A minibinder against bacterial galactose oxidase

A tryptophan just past the last strand of the target, bacterial galactose oxidase, marked a site rich in aromatic side chains. All structures and binding effects here were predicted, not measured.

Target sequence: MTDSAPWTPRAGGIVVSKGKYMYMLGGEDGFTCDSGDRCPPYYNDVWRSKNGKRWELLTADAGWAPRPGHQCEVLFGSCVCFGGFGLSTNPQDPFAVANPIDVWVNKNGRTWKQLSGPAEQPWNAQSPEDIKYDLAAFPVYFANGRFQPSIFTFGGDRETFDPFDPIGFTKVDNDVWQFRYDWDWWRR

Starting binder: MRLVIEKYPSFNDEDEEYQFLSATVEQLSDEEMLVIFKQKDKKTGEIYSFVLLLTEQEEGEPDILNLVVIDSSGNVYTETEEFDLN

Predicted starting complex, target first:
């Protein structure tokens, strides 16, 4: 019996189910850096488990920038990940928000590909400040009275915590977005 | 098959040509997922049954989607499609 998981303590990670496994992806161990440690203390490792007790590390570096507060959902056997919180890597502005605008897919938690084309810009985003973190998401196969495989997202946080940003402490959303699979085989 | 991003509600309305009747999604194994649903053609009243089988293949190979459509007379139509979100 294990009282705790083998992965480091973290918040803002996401767990998804695929097949007989659950997968833990991303997260953070704090808002700001401790002296001498990982900075920021964000993760991009991927772990899997059949039972939540014994975990296998699939990769220590999935290829996407470490991030907490992102979302991942599984449809048609593919796990699609998007959103999340990030800080600038510019040493002259290390606390500027640089939320990840990239979208990533995988089937096995080990090999990750960045999407291209229309899915590259979630929420019609033009900059990192348009990317949401701490959002809700839910996958469905049926919506709007038809077979319409989709990932819905609900609200989310875009606060920058920048005292010079006029809305840096008030950007919290109540919109809904649909990441719909383009499915029209039967009718076309 | 591609991922399309739209703000909800979108401009697209419910399907005016078909009425959705029933649906089942069942994970048969780690690699196979079955989707079954029926639709009614609103103009003709014809009921179509759809059976989709998604088969996940090894990494580096596209997944396989098999579609079977059955009309009310028992005629069977099939389609096979490879897909990947690349």

The binder's first strand paired with the target strand around Gln178 and Arg180, while its sheet covered target Phe76, Phe142, Phe147 and that tryptophan, Trp183. Each variant was made from and compared with the reference, the best design so far. Residues belong to the binder unless assigned to the target.

The first variant changed Lys7 to Asp and Leu85 to Ser. Lys7 had rested on target Trp177, and Leu85 on target Tyr181. According to the prediction, the pair made the binder worse at holding the target. No reliable complex emerged, so lost nonpolar contact was only a possible cause.

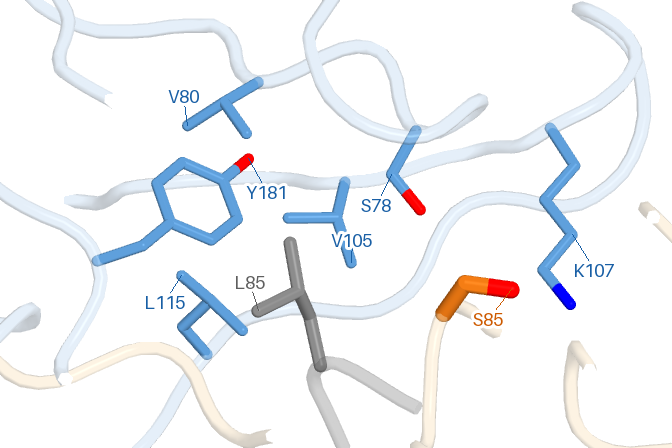
Leu85 to Ser, overlaid on the reference pose near target Val105, Leu115 and Tyr181, with the old side chain gray, the new orange and target residues blue. The close-ups each come from a single predicted structure, whose polar contacts are dashed; the discussion ignores those that don't recur across predictions.

Next came Phe37 to Val, Leu52 to Phe, Glu59 to Arg and Phe83 to Tyr. The first two positions had shared target Phe147, while the others touched target Thr111 and Phe76, respectively. Against the reference, predicted binding was worse. The binder's placement was too uncertain to suggest a cause.

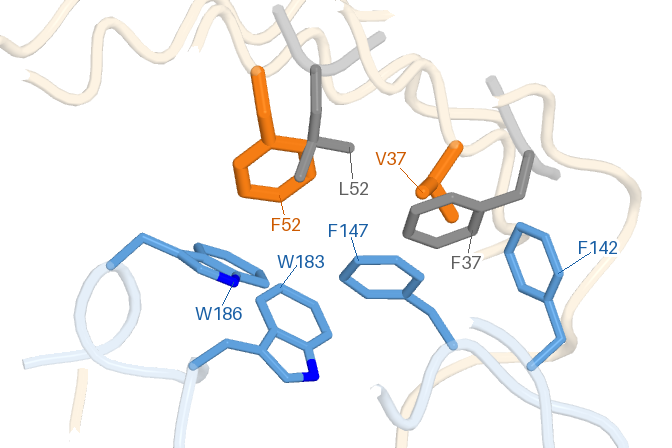
Leu52 to Phe and Phe37 to Val near target Phe142, Phe147 and Trp183.

Met1 to Arg and Leu3 to Ile altered two residues lying against target Tyr181 and its neighbors. The modelled hold was essentially unchanged. Arg1 kept only target Tyr181 and Ile3 only target Phe179, but new contacts elsewhere may have compensated.

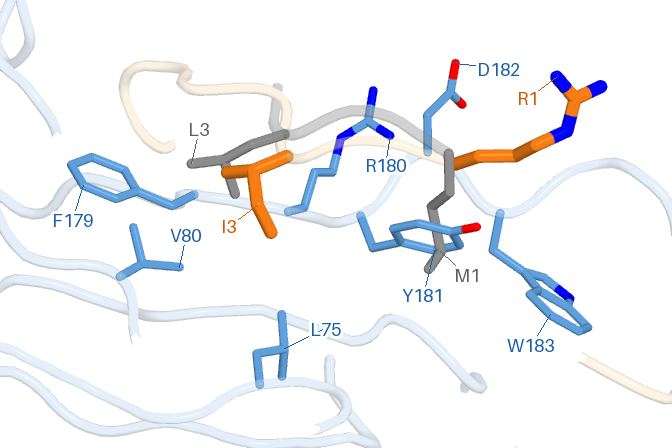
Leu3 to Ile and Met1 to Arg beside target Phe179, Tyr181 and Trp183.

Asp13 to Pro was paired with Phe20 to Leu. Asp13 had no lasting partner, and Phe20 lay on target Phe142 and Gly145. The outcome was a large predicted gain in binding, and this variant became the reference. Leu20 kept both contacts, while Pro13 stayed off the target. Leucine may have fitted this loop better, or proline may have steadied the binder's helix.

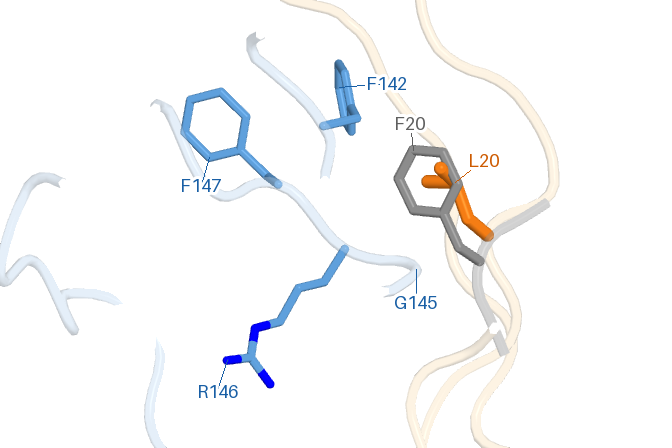
Phe20 to Leu beside target Phe142, Gly145 and Phe147.

Another variant combined Val4 to Ala, Asp30 to Leu, Asp63 to Glu and Leu65 to Pro. Val4 had touched target Arg180 and Asp182, the aspartates had formed salt bridges with target Lys20 and Lys107, and Leu65 had met target Phe76 and Trp183. The binder was predicted to hold far less well. Its pose shifted, Ala4 kept only backbone bonding, and positions 30 and 65 lost contact, though Glu63 retained its bridge. Proline, lacking an amide hydrogen, may also have disrupted its strand.

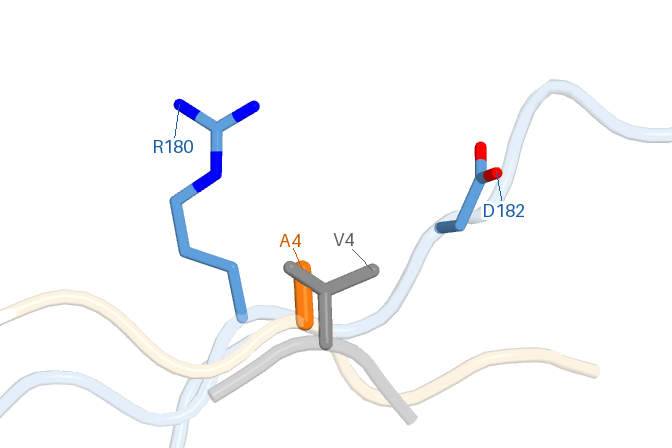
Val4 to Ala beside target Arg180 and Asp182.

Arg2 to Lys, Ala23 to Gly, Phe37 to Trp and Leu54 to Lys followed. Arg2 had made backbone contact with target Asp182, Ala23 and Phe37 had shared target Phe142, and Leu54 had touched target Phe76. Computed binding was better, and all four edits entered the reference. Lys2 kept the backbone bond, Gly23 drew almost clear, and Trp37 covered target Phe142 and Phe147. Lys54 still lay on target Phe76 and added a hydrogen bond to its backbone. That bond or the larger ring could have helped.

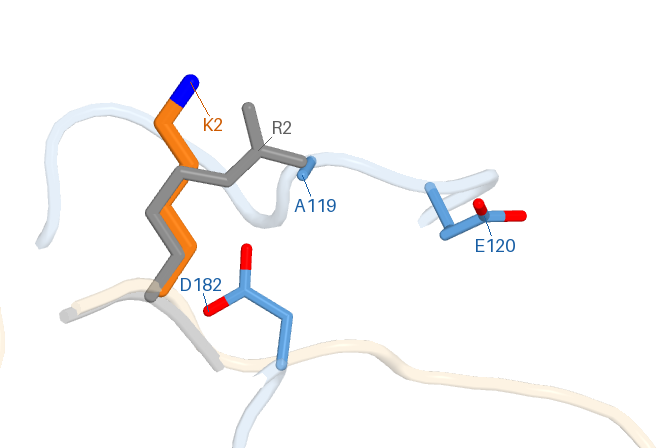
Arg2 to Lys near target Glu120 and Asp182.

Glu6 to Tyr and Leu20 to Gln replaced a salt bridge partner of target Arg180 and a nonpolar neighbor of target Phe142. The predicted hold loosened greatly, and no dependable pose was found. Removing the charge pair and putting an amide against a ring were both plausible costs.

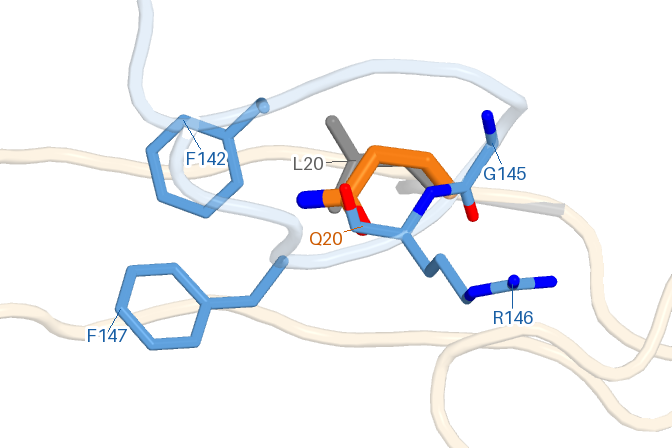
Leu20 to Gln, overlaid on the reference pose near target Phe142 and Gly145.

Val4 to Tyr, Tyr8 to Arg, Glu59 to Asp and Phe83 to Leu came together. Val4 had bonded to target Arg180, Tyr8 had nestled against target Phe152 and Val176 through Gln178, Glu59 had bonded to target Asn108 and Thr111, and Phe83 had spanned target Phe76 and Tyr181. The result was a predicted loss of binding. All four positions shed contacts, and Arg8 kept none, suggesting that a flexible charge poorly replaced the ring.

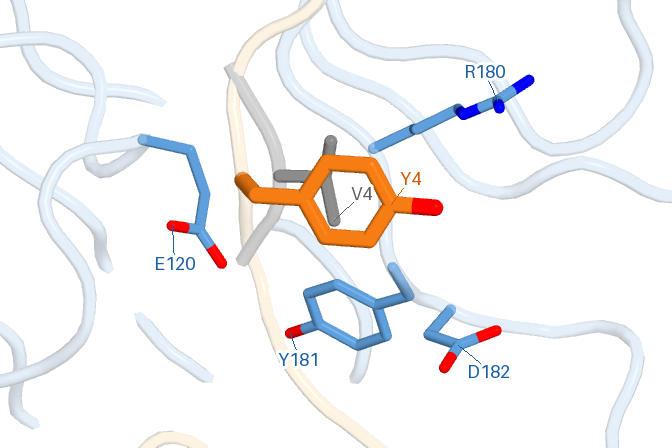
Val4 to Tyr near target Arg180 and Asp182.

The next edits were Trp37 to Phe, Gln39 to Ile, Val51 to Thr and Phe83 to Leu. Trp37 and Phe83 had lain on target rings, Gln39 had grazed target Arg146 and Phe147, and Val51 had no steady partner. The prediction made this binder far worse at holding the target. Ile39 lost its faint contact, but Phe37 and Leu83 kept their partners, so the contacts left the size of the loss unexplained.

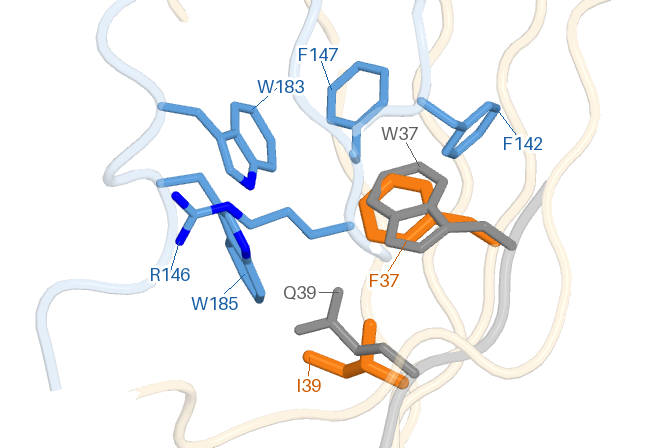
Trp37 to Phe and Gln39 to Ile near target Phe142, Arg146 and Phe147.

Tyr8 to Leu and Phe83 to Leu replaced rings resting on target Trp177 and Tyr181, respectively. Modelled binding was worse than the reference's. Leu83 kept its partners, whereas Leu8 lost target Trp177 and the hydrogen bond to target Asn144. Position 8 may have needed a ring, though Leu83 could have shared the cost.

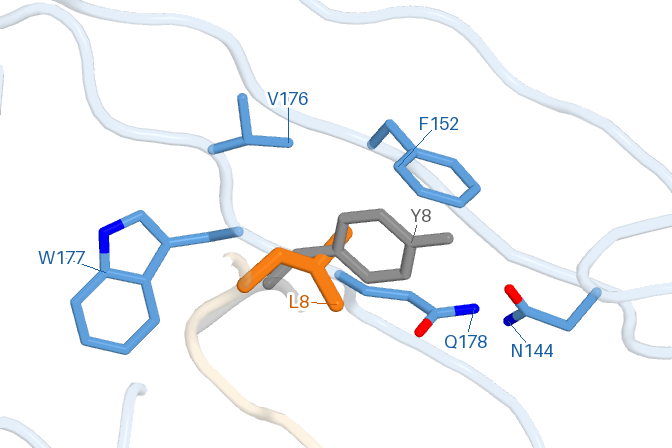
Tyr8 to Leu among target Asn144, Phe152 and Trp177.

Lys2 to Tyr, Gly23 to Phe, Tyr77 to Asp and Asn86 to Tyr formed another variant. Lys2 had bonded to target Asp182, and the others had only brushed target Phe142, Trp186 and Lys113, respectively. The computed hold loosened. All three new rings found contacts, but Asp77 had none, and Tyr8 stopped packing against target Phe152 and Val176. The added bulk may have unsettled the fit.

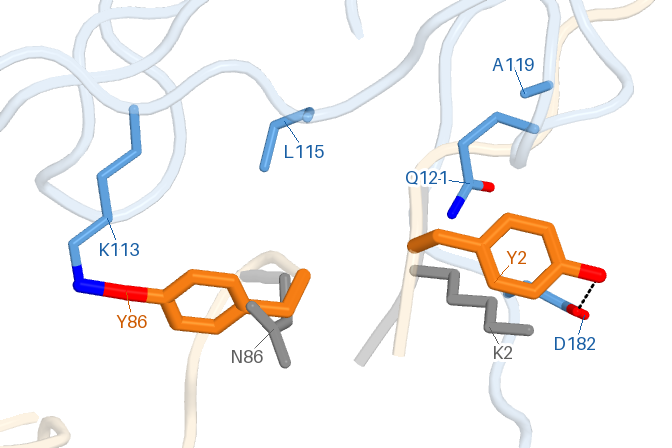
Lys2 to Tyr and Asn86 to Tyr near target Asp182 and Lys113.

Leu3 to Gln accompanied Glu61 to Asp. Leu3 had sat among target Leu115 and Phe179 through Tyr181, while Glu61 skimmed target Lys107. The outcome was a large predicted loss of binding. Asp61 changed little, but Gln3 disengaged, and Lys2 and Val4 lost their backbone bonds to the target. A polar group in this greasy spot probably loosened the strand pairing.

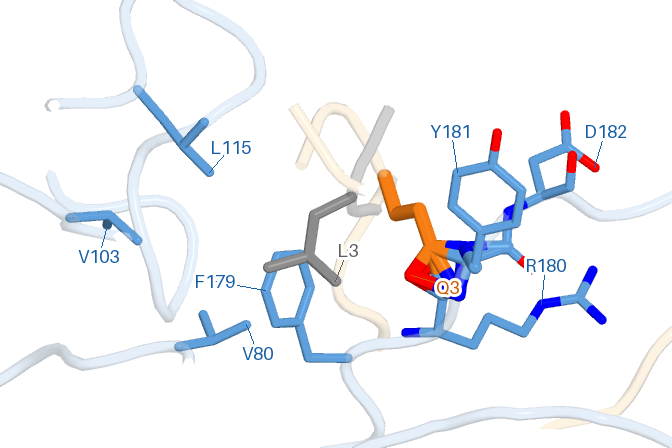
Leu3 to Gln among target Leu115, Phe179 and Tyr181.

Asp15 to Ser and Leu85 to Val edited a salt bridge to target Arg146 and a contact with target Val105, Leu115 and Tyr181. The binder was predicted to hold about as well as before. Ser15 bonded to the backbone of target Asn144, perhaps offsetting the lost bridge, and Val85 kept the same nonpolar partners.

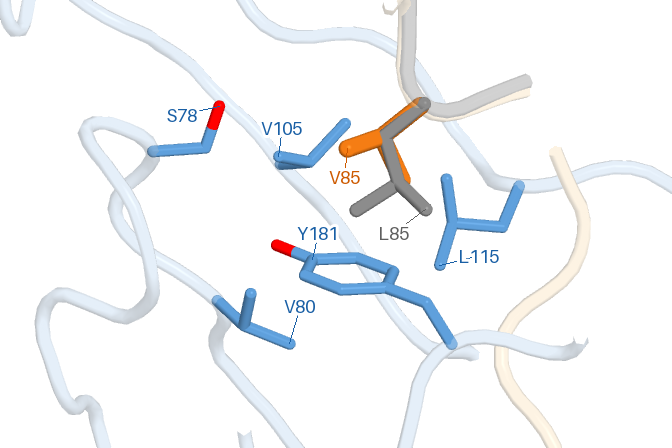
Leu85 to Val near target Val105, Leu115 and Tyr181.

Gln19 to Glu came with Glu81 to Ala. Gln19 had just reached target Gly145, and Glu81 had touched and hydrogen bonded to target Trp183. Predicted binding was roughly equivalent to the reference's. Glu19 stayed peripheral and Ala81 lost contact, so that bond appeared dispensable.

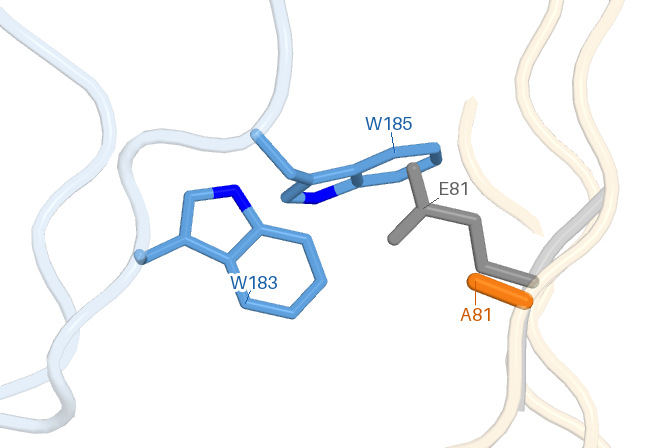
Glu81 to Ala near target Trp183 and Trp185.

Tyr8 to Phe and Glu81 to Gly changed side chains hydrogen bonded to target Asn144 and Trp183, respectively. The modelled hold was about unchanged. Both bonds went, but Phe8 stayed on target Phe152, Val176 and Trp177, suggesting that the ring mattered more than its hydroxyl.

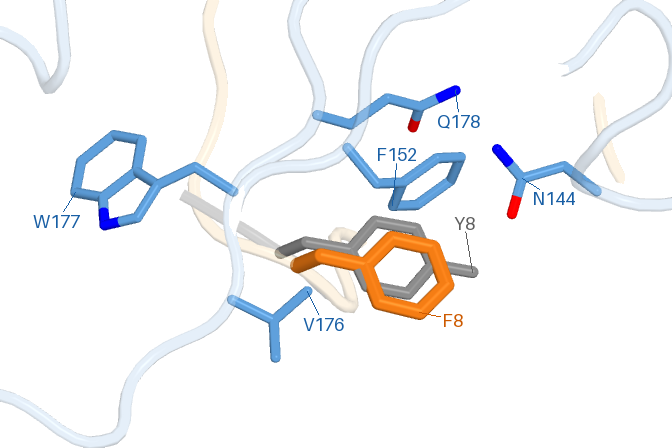
Tyr8 to Phe among target Phe152, Val176 and Trp177.

Leu3 to Tyr, Glu14 to Trp, Tyr18 to His and Lys54 to Gln were also combined. Leu3 had rested on target Phe179, Tyr18 had grazed target Gly145, and Glu14 and Lys54 had bonded to target Arg146 and Phe76, respectively. The result was a computed loss of binding. Tyr3 kept most partners, Trp14 reached target Asn144 and Gly145, and His18 stayed marginal. Both hydrogen bonds disappeared, which may have contributed.

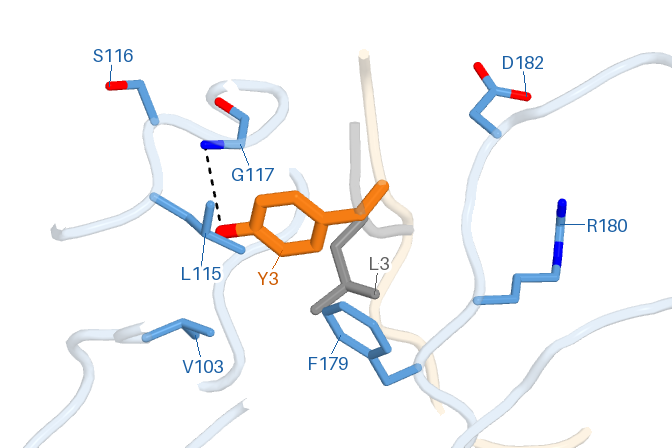
Leu3 to Tyr near target Val103, Leu115 and Phe179.

The best design overall carried Arg2 to Lys, Asp13 to Pro, Phe20 to Leu, Ala23 to Gly, Phe37 to Trp and Leu54 to Lys, and was predicted to bind far better than the start.

Final binder: MKLVIEKYPSFNPEDEEYQLLSGTVEQLSDEEMLVIWKQKDKKTGEIYSFVLLKTEQEEGEPDILNLVVIDSSGNVYTETEEFDLN

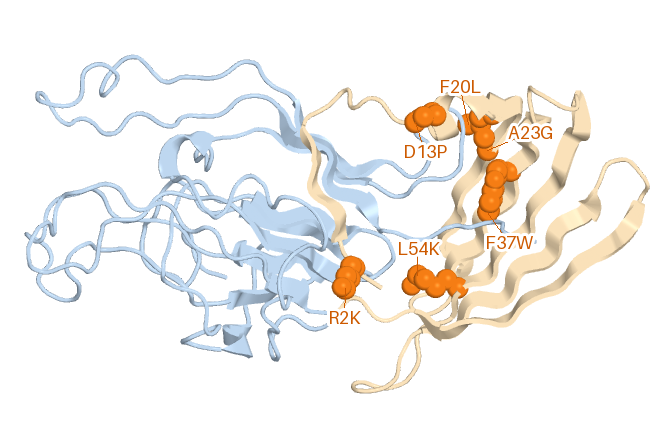
The final complex, with the target pale blue, the binder pale orange and side chains differing from the start as orange spheres.

The predictions favored backbone pairing through binder positions 2, 4, 6 and 8, supported by Leu or Ile at 3, Tyr or Phe at 8, and Glu6 facing target Arg180. Over the target's aromatic loops they favored Leu20, Trp37, Lys54, Leu65 and Phe83, with Leu or Val nearby at 85. Positions 1, 15, 19 and 81 tolerated change. They disfavored variants with polar residues at 3, 20 or 85, proline in the strand at 65, or no ring at 8 or 83. Because every variant carried several edits, each single-position preference remained an inference.